The surface covered by the binder, a nanobody, lay on a DUF3088 domain-containing protein from Sphingomonas and consisted mainly of loops, with parts of a helix and a strand at its edges. All structures and binding effects described here were computed, and none was measured.

Target sequence: MMRDRLFLLDPTFADPALPGRSFYCRDCVTIDGLLALFPQAAAGLDVIRVPYPRPRAAVVQAAGIANQNLPLLVFAQGADPTLADGRHGESWFAADLKTILRALHHRHGFPEAHP

Starting nanobody: EVQLVESGGGLVQAGESLRLSCAASGSDGPISNFGWYRQPPGKQREGVAAIFDDGTAFYAESVKGRFAISKANAKNTVYLQMNSLRPEDTAVYYCKVKDRDGSYWGQGTQVTVSS

In silico complex, binder last:
Amino acid sequence: MMRDRLFLLDPTFADPALPGRSFYCRDCVTIDGLLALFPQAAAGLDVIRVPYPRPRAAVVQAAGIANQNLPLLVFAQGADPTLADGRHGESWFAADLKTILRALHHRHGFPEAHP
Amino acid sequence: EVQLVESGGGLVQAGESLRLSCAASGSDGPISNFGWYRQPPGKQREGVAAIFDDGTAFYAESVKGRFAISKANAKNTVYLQMNSLRPEDTAVYYCKVKDRDGSYWGQGTQVTVSS
């Protein structure tokens, strides 16, 4: 069975609209922190790094043309739709950070995000 | 809290045009993207067009060449120009806006294309 796919931007990237500068994604580094701190839970995820420029082809295939922002968690078959905030074809996904963190807790055993 | 005001829907004949607009207010920071989705009768909501903060636009295959998404950044407003409308374009059209804090949906506007 395929693992849940966790799409994250490359750890550092350039933005052509802001030339000469190097960036990180604030939401992605939150999840990167969880992966580093809880490696047993992280082992259940297929972590996929995505370059910054659009189109983000693998993300488009998984979530559709309108859902290209990262981070993105795409659920494997048998997913519980109550943990999702979107659907593309037969795939359920979590795209908002709060939804992703909740799904990581329930599906993968990461601790809860403190309220 | 982001609020969305959609307008421009209605009843038209096949081959005619409509222009939808969606004005966003209350965002604390930059809007990362605007999207238009539609829900045809009895079917799932599907992404139609999106425009991202870098100005890049993407379209569902079924509307390429007929629909155009644009934005007016000074007004936080997104538009969908729908040309050469077909009966298959009949749907409730929804605006979606994403900022740093989350995703927000409009209430929907009906577009009906009669033959």

Residues are numbered sequentially along each chain, without an antibody numbering scheme. Each variant was made from the working design, the best up to that point, and compared with it.

## Position 98

The first mutation changed binder lysine 98 to histidine. In CDR3, the lysine had rested against target Asn69 and formed a salt bridge with target Asp96. The predicted interaction lost much of its strength, and the variant was discarded. It could not be placed reliably, perhaps because histidine, shorter and mostly neutral, could not sustain the bridge.

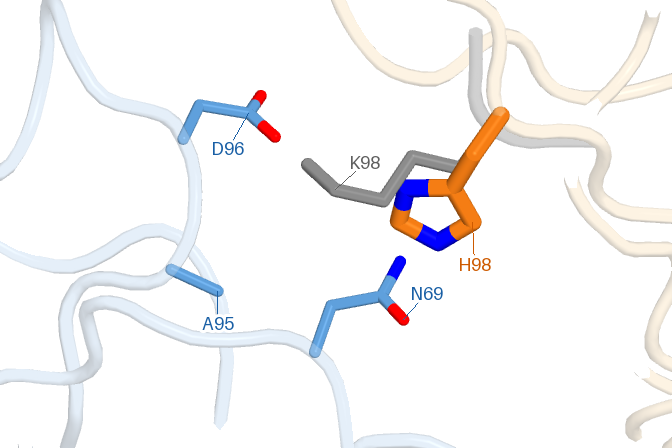
Lysine 98 to histidine near target Asn69, Ala95 and Asp96, with the old side chain gray, the new one orange and target residues blue. In every panel, a dashed line is a polar contact in that particular model; the description keeps to bonds found in a majority of the models.

## Positions 32 and 100

Binder serine 32 to leucine was combined with arginine 100 to tyrosine. The CDR1 serine had hydrogen-bonded to target Asn69, and the CDR3 arginine had lain against target Arg26. This variant was predicted to be the stronger binder and became the working design. Leu32 only grazed Asn69, while Tyr100 kept the Arg26 contact without the like charge. Relief of repulsion was a plausible cause, although neither mutation was tested alone.

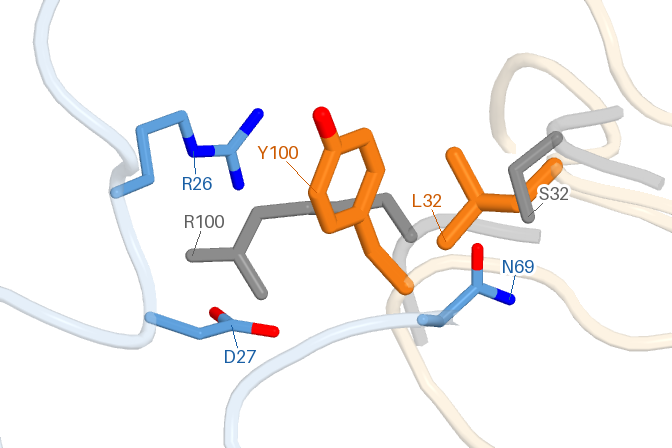
Serine 32 to leucine and arginine 100 to tyrosine, with target Arg26, Asp27 and Asn69.

## Position 56

Binder threonine 56, which brushed target Arg54 from CDR2, was changed to glutamine. The prediction indicated an improvement, and the mutation was carried forward. Gln56 made equally little contact, leaving the gain unexplained.

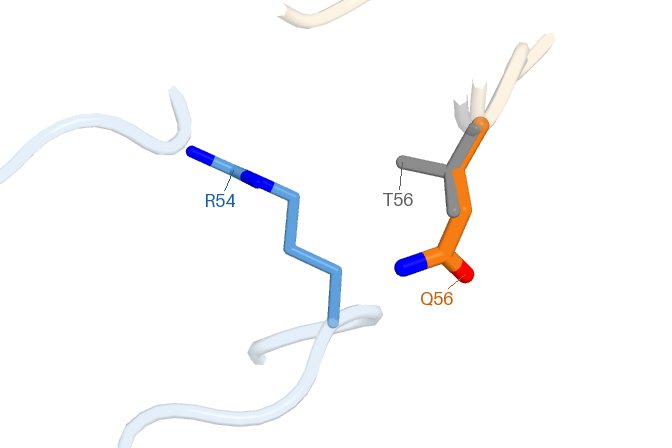
Threonine 56 to glutamine beside target Arg54.

## Positions 56 and 103

Binder glutamine 56 to tyrosine accompanied serine 103 to tyrosine. The glutamine had skimmed target Arg54, while the CDR3 serine had hydrogen-bonded to target Asp96 through both side chain and backbone. The pair rendered the binder far less potent in the prediction and was dropped. No dependable pose emerged; either ring might have been too bulky.

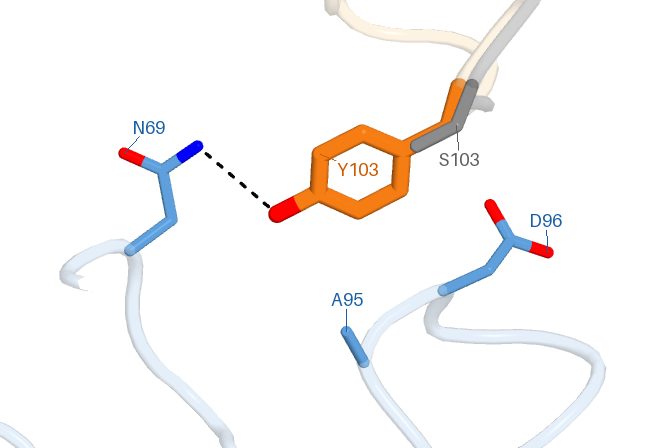
Serine 103 to tyrosine near target Asn69, Ala95 and Asp96.

## Positions 52 and 98

Binder phenylalanine 52 to tyrosine was paired with lysine 98 to tyrosine. The CDR2 phenylalanine had leaned on target Arg54 and Gln68, and the lysine had contacted target Asn69 and Asp96. Here predicted binding fell, and neither mutation was kept. Tyr52 added hydrogen bonds to the target backbone at Ile65 and Gln68, but Tyr98 lacked the salt bridge, and binder Lys96 lost its hydrogen bond to target Asn67. The losses apparently outweighed the additions.

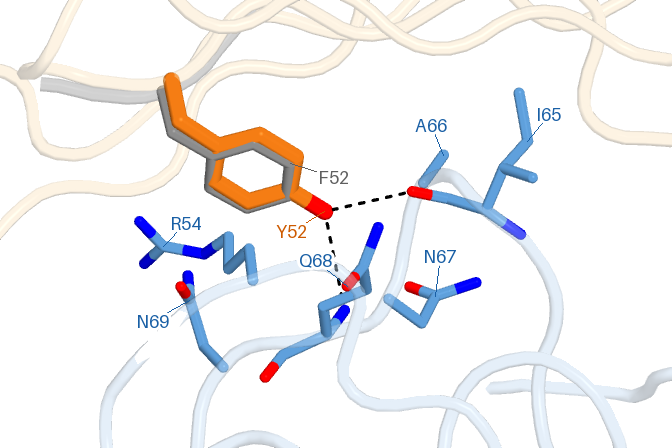
Phenylalanine 52 to tyrosine among target Arg54 and Ile65 through Asn69.

## Positions 59 and 103

The next variant changed binder tyrosine 59 to arginine and serine 103 to glutamate. The CDR2 tyrosine had grazed target Ile65, and the serine had bonded to target Asp96. The pair was expected to weaken the complex greatly and was rejected. Arg59 remained peripheral, Glu103 scarcely met Asp96, and binder Lys98 lost its salt bridge. Repulsion between the two carboxylates may have disturbed this patch.

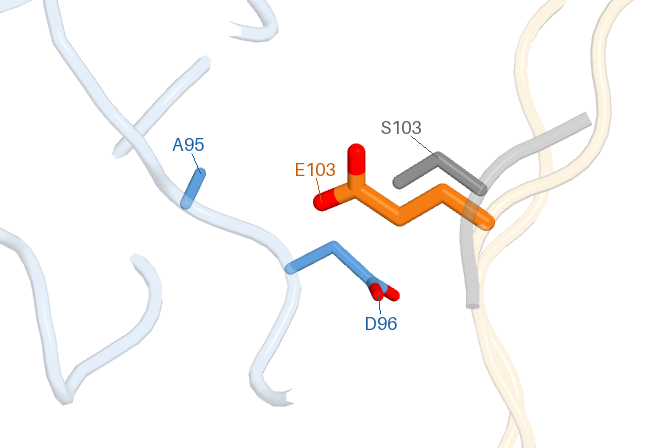
Serine 103 to glutamate near target Ala95 and Asp96.

## Positions 50 and 58

Binder alanine 50 to phenylalanine was joined by phenylalanine 58 to tyrosine, both in CDR2. The alanine had sat against target Ala66, and the phenylalanine against target Arg54, Pro55 and Gln68. The modelled interaction lost considerable strength, so the working design stood. Phe50 also reached target Ile65, and Tyr58 exchanged Arg54 for Ile65. However, binder Tyr37 lost its Ala66 contact, and both it and binder Lys96 lost hydrogen bonds to target Asn67, suggesting that added bulk had displaced the target loop.

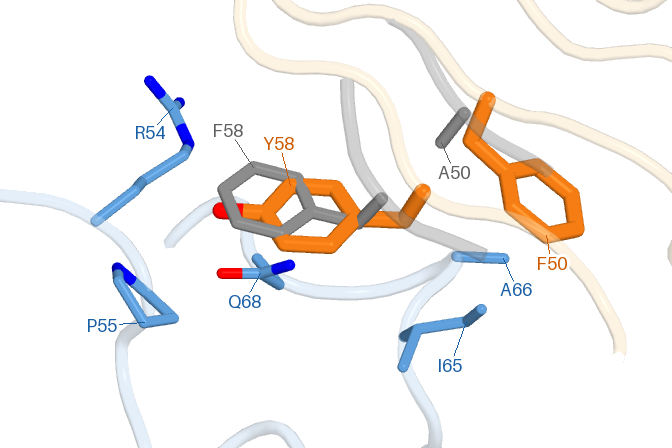
Alanine 50 to phenylalanine and phenylalanine 58 to tyrosine, with target Arg54, Pro55, Ile65, Ala66 and Gln68.

## Positions 54 and 58

Binder aspartate 54 to arginine came with phenylalanine 58 to tryptophan. The CDR2 aspartate had formed a salt bridge with target Arg54, which the phenylalanine also touched. This variant was probably a much weaker binder and was set aside. Its placement was uncertain; charge reversal, the larger ring or both could have been responsible.

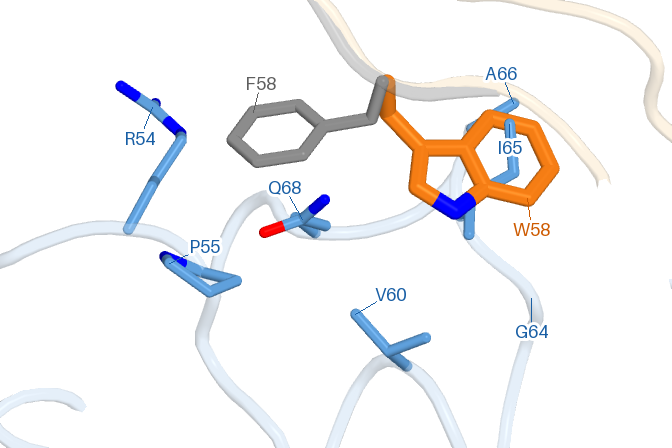
Phenylalanine 58 to tryptophan, laid onto the earlier design's pose, near target Arg54, Pro55, Ile65 and Gln68.

## Positions 98 and 100

Binder lysine 98 to arginine was tested with tyrosine 100 to glutamate. The lysine had bridged to target Asp96, and the tyrosine had lain against and hydrogen-bonded to target Arg26. The pair was a predicted setback and was not retained. Glu100 gained a salt bridge with Arg26, while Arg98 bonded to the backbone of target Ala95 instead of pairing with Asp96. The new bridge seemingly did not compensate for the old one and the ring contact.

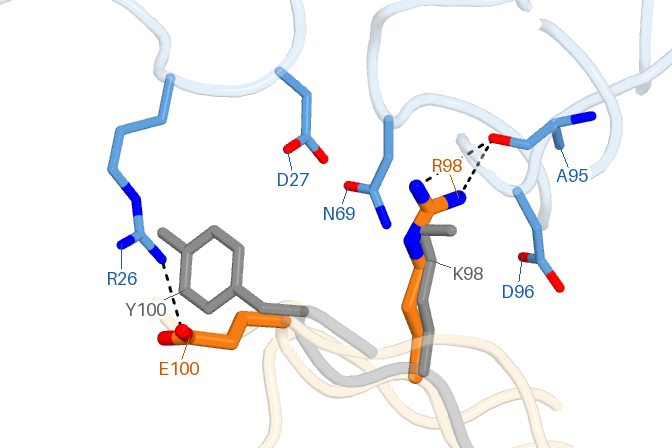
Lysine 98 to arginine and tyrosine 100 to glutamate, with target Arg26, Asn69, Ala95 and Asp96.

## Position 52

Binder phenylalanine 52, set against target Arg54 and Gln68, was changed to isoleucine. This left the binder far less potent in the model and was abandoned. No convincing pose was found, suggesting that a branched aliphatic side chain could not replace the flat ring.

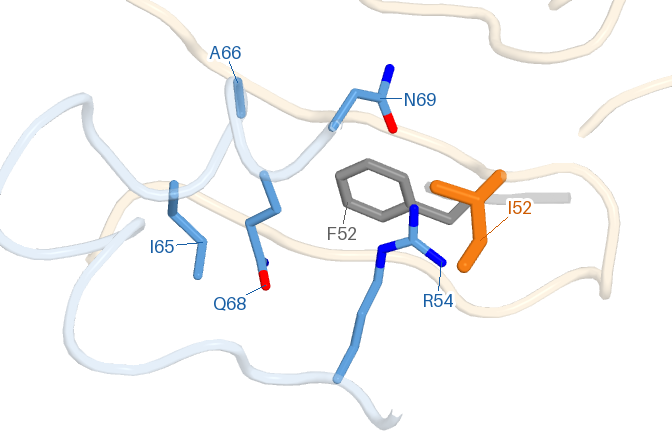
Phenylalanine 52 to isoleucine near target Arg54, Ile65 and Gln68.

## Position 102

Binder glycine 102, in marginal contact with target Asp96, was changed to leucine. Here the mutation lowered computed binding, and glycine stayed. The contact remained marginal and offered no explanation, though CDR3 may have needed glycine's backbone freedom.

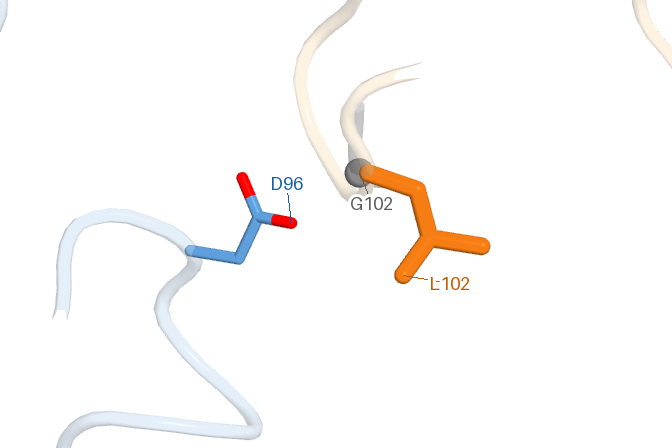
Glycine 102 to leucine beside target Asp96.

## Position 30

Binder proline 30 to serine altered a CDR1 residue with no persistent target contact. It was expected to leave the complex about as strong and was not adopted. The serine likewise stayed clear of the target.

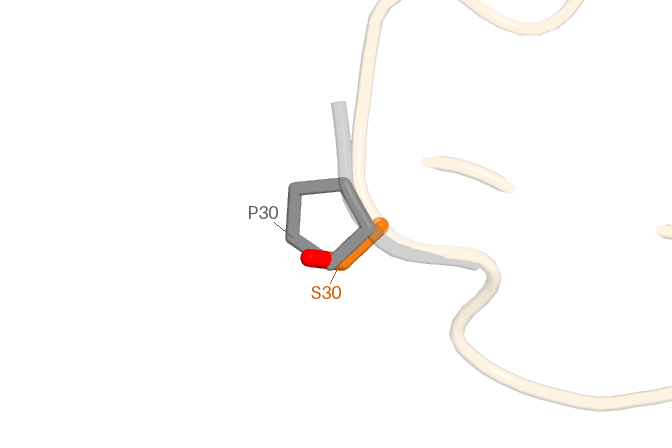
Proline 30 to serine, with no target residue close enough to draw.

## Positions 59 and 98

Binder tyrosine 59 to phenylalanine was combined with lysine 98 to phenylalanine. The tyrosine had brushed target Ile65, and the lysine had engaged target Asn69 and Asp96. The predicted interaction weakened sharply, and the variant was discarded. It had no reliable pose, consistent with the earlier replacements of Lys98, although the two mutations were not separated.

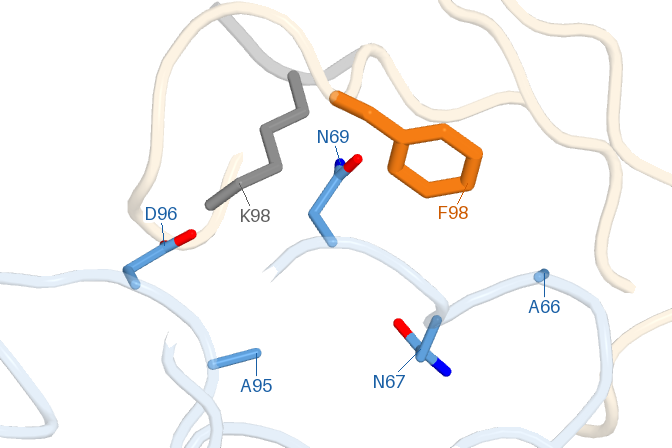
Lysine 98 to phenylalanine, laid onto the earlier design's pose, near target Asn69, Ala95 and Asp96.

## Positions 32 and 59

Binder leucine 32 to alanine accompanied tyrosine 59 to leucine. The original residues had only skimmed target Asn69 and Ile65, respectively. The variant was probably an equally good binder, and the working design was retained. Both contacts stayed faint, suggesting that neither side chain contributed much.

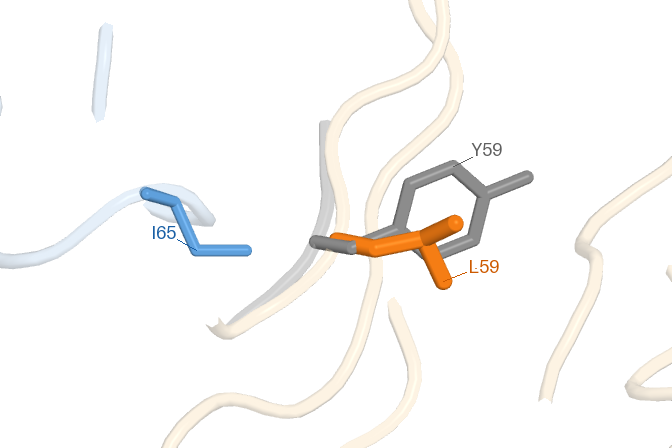
Tyrosine 59 to leucine beside target Ile65.

## Position 53

Binder aspartate 53, salt-bridged to target Arg54, was changed to asparagine. The predicted effect was roughly neutral, and the mutation was not kept. Asn53 hardly reached the arginine; neighbouring binder Asp54 may have sufficed as its partner.

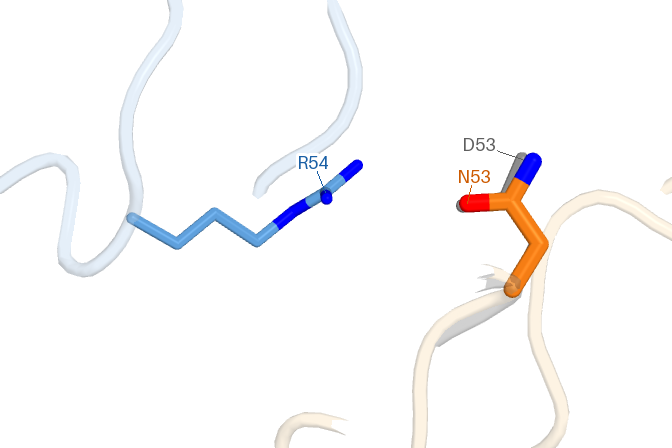
Aspartate 53 to asparagine beside target Arg54.

## Positions 52 and 99

Binder phenylalanine 52 to tyrosine was paired with aspartate 99 to threonine. The ring had contacted target Arg54 and Gln68, while the CDR3 aspartate had no lasting contact. The pair made the binder more potent in the prediction and was adopted. Tyr52 kept its contacts, reached target Asn69 and hydrogen-bonded to the target backbone at Ile65, Asn67 and Gln68. Binder Asn33 also gained a bond to the backbone of target Ala66. With Lys98 intact, these bonds may have paid off, though an indirect effect of Thr99, still out of contact, could not be excluded.

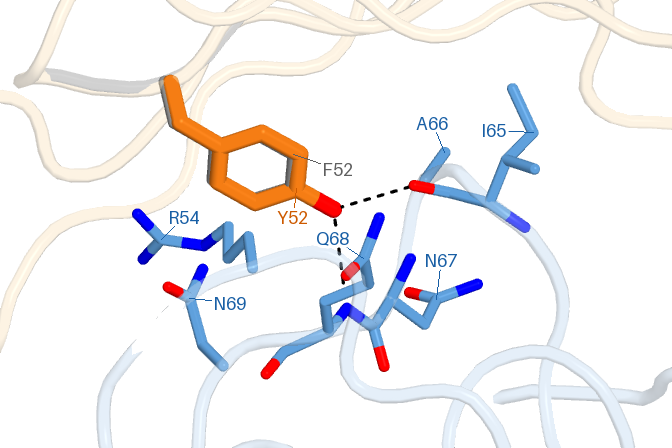
Phenylalanine 52 to tyrosine among target Arg54 and Ile65 through Asn69.

## Design preferences of the target

This last variant was the best overall, predicted to bind far better than the starting nanobody and with a confidently modelled interface. It carried Leu32, Tyr52, Gln56, Thr99 and Tyr100.

Final nanobody: EVQLVESGGGLVQAGESLRLSCAASGSDGPILNFGWYRQPPGKQREGVAAIYDDGQAFYAESVKGRFAISKANAKNTVYLQMNSLRPEDTAVYYCKVKTYDGSYWGQGTQVTVSS

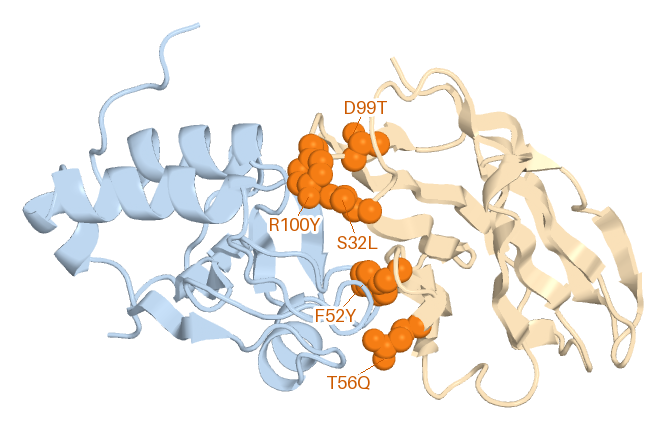
The final complex, with the target pale blue, the binder pale orange and side chains differing from the start as orange spheres.

The predictions favored a binder that held the target loop from Ile65 to Asn69 with an aromatic ring at position 52, probably best a tyrosine, supported by hydrogen bonds from Asn33, Tyr37 and Lys96. Target Arg54 was served by binder Phe58 and a nearby carboxylate, with Asp53 dispensable while Asp54 remained. Target Asp96 appeared to need lysine at binder position 98 and a small hydrogen-bonding residue at 103, and target Arg26 was best matched by a neutral aromatic at 100. Binder positions 30, 32 and 59 tolerated some change.

The predictions disfavored every variant that replaced Lys98, as well as isoleucine at 52 and leucine at 102. Less certainly, because the mutations came in pairs, they argued against added bulk at 50, 58 or 103 and against like charges facing target Arg26, Arg54 or Asp96.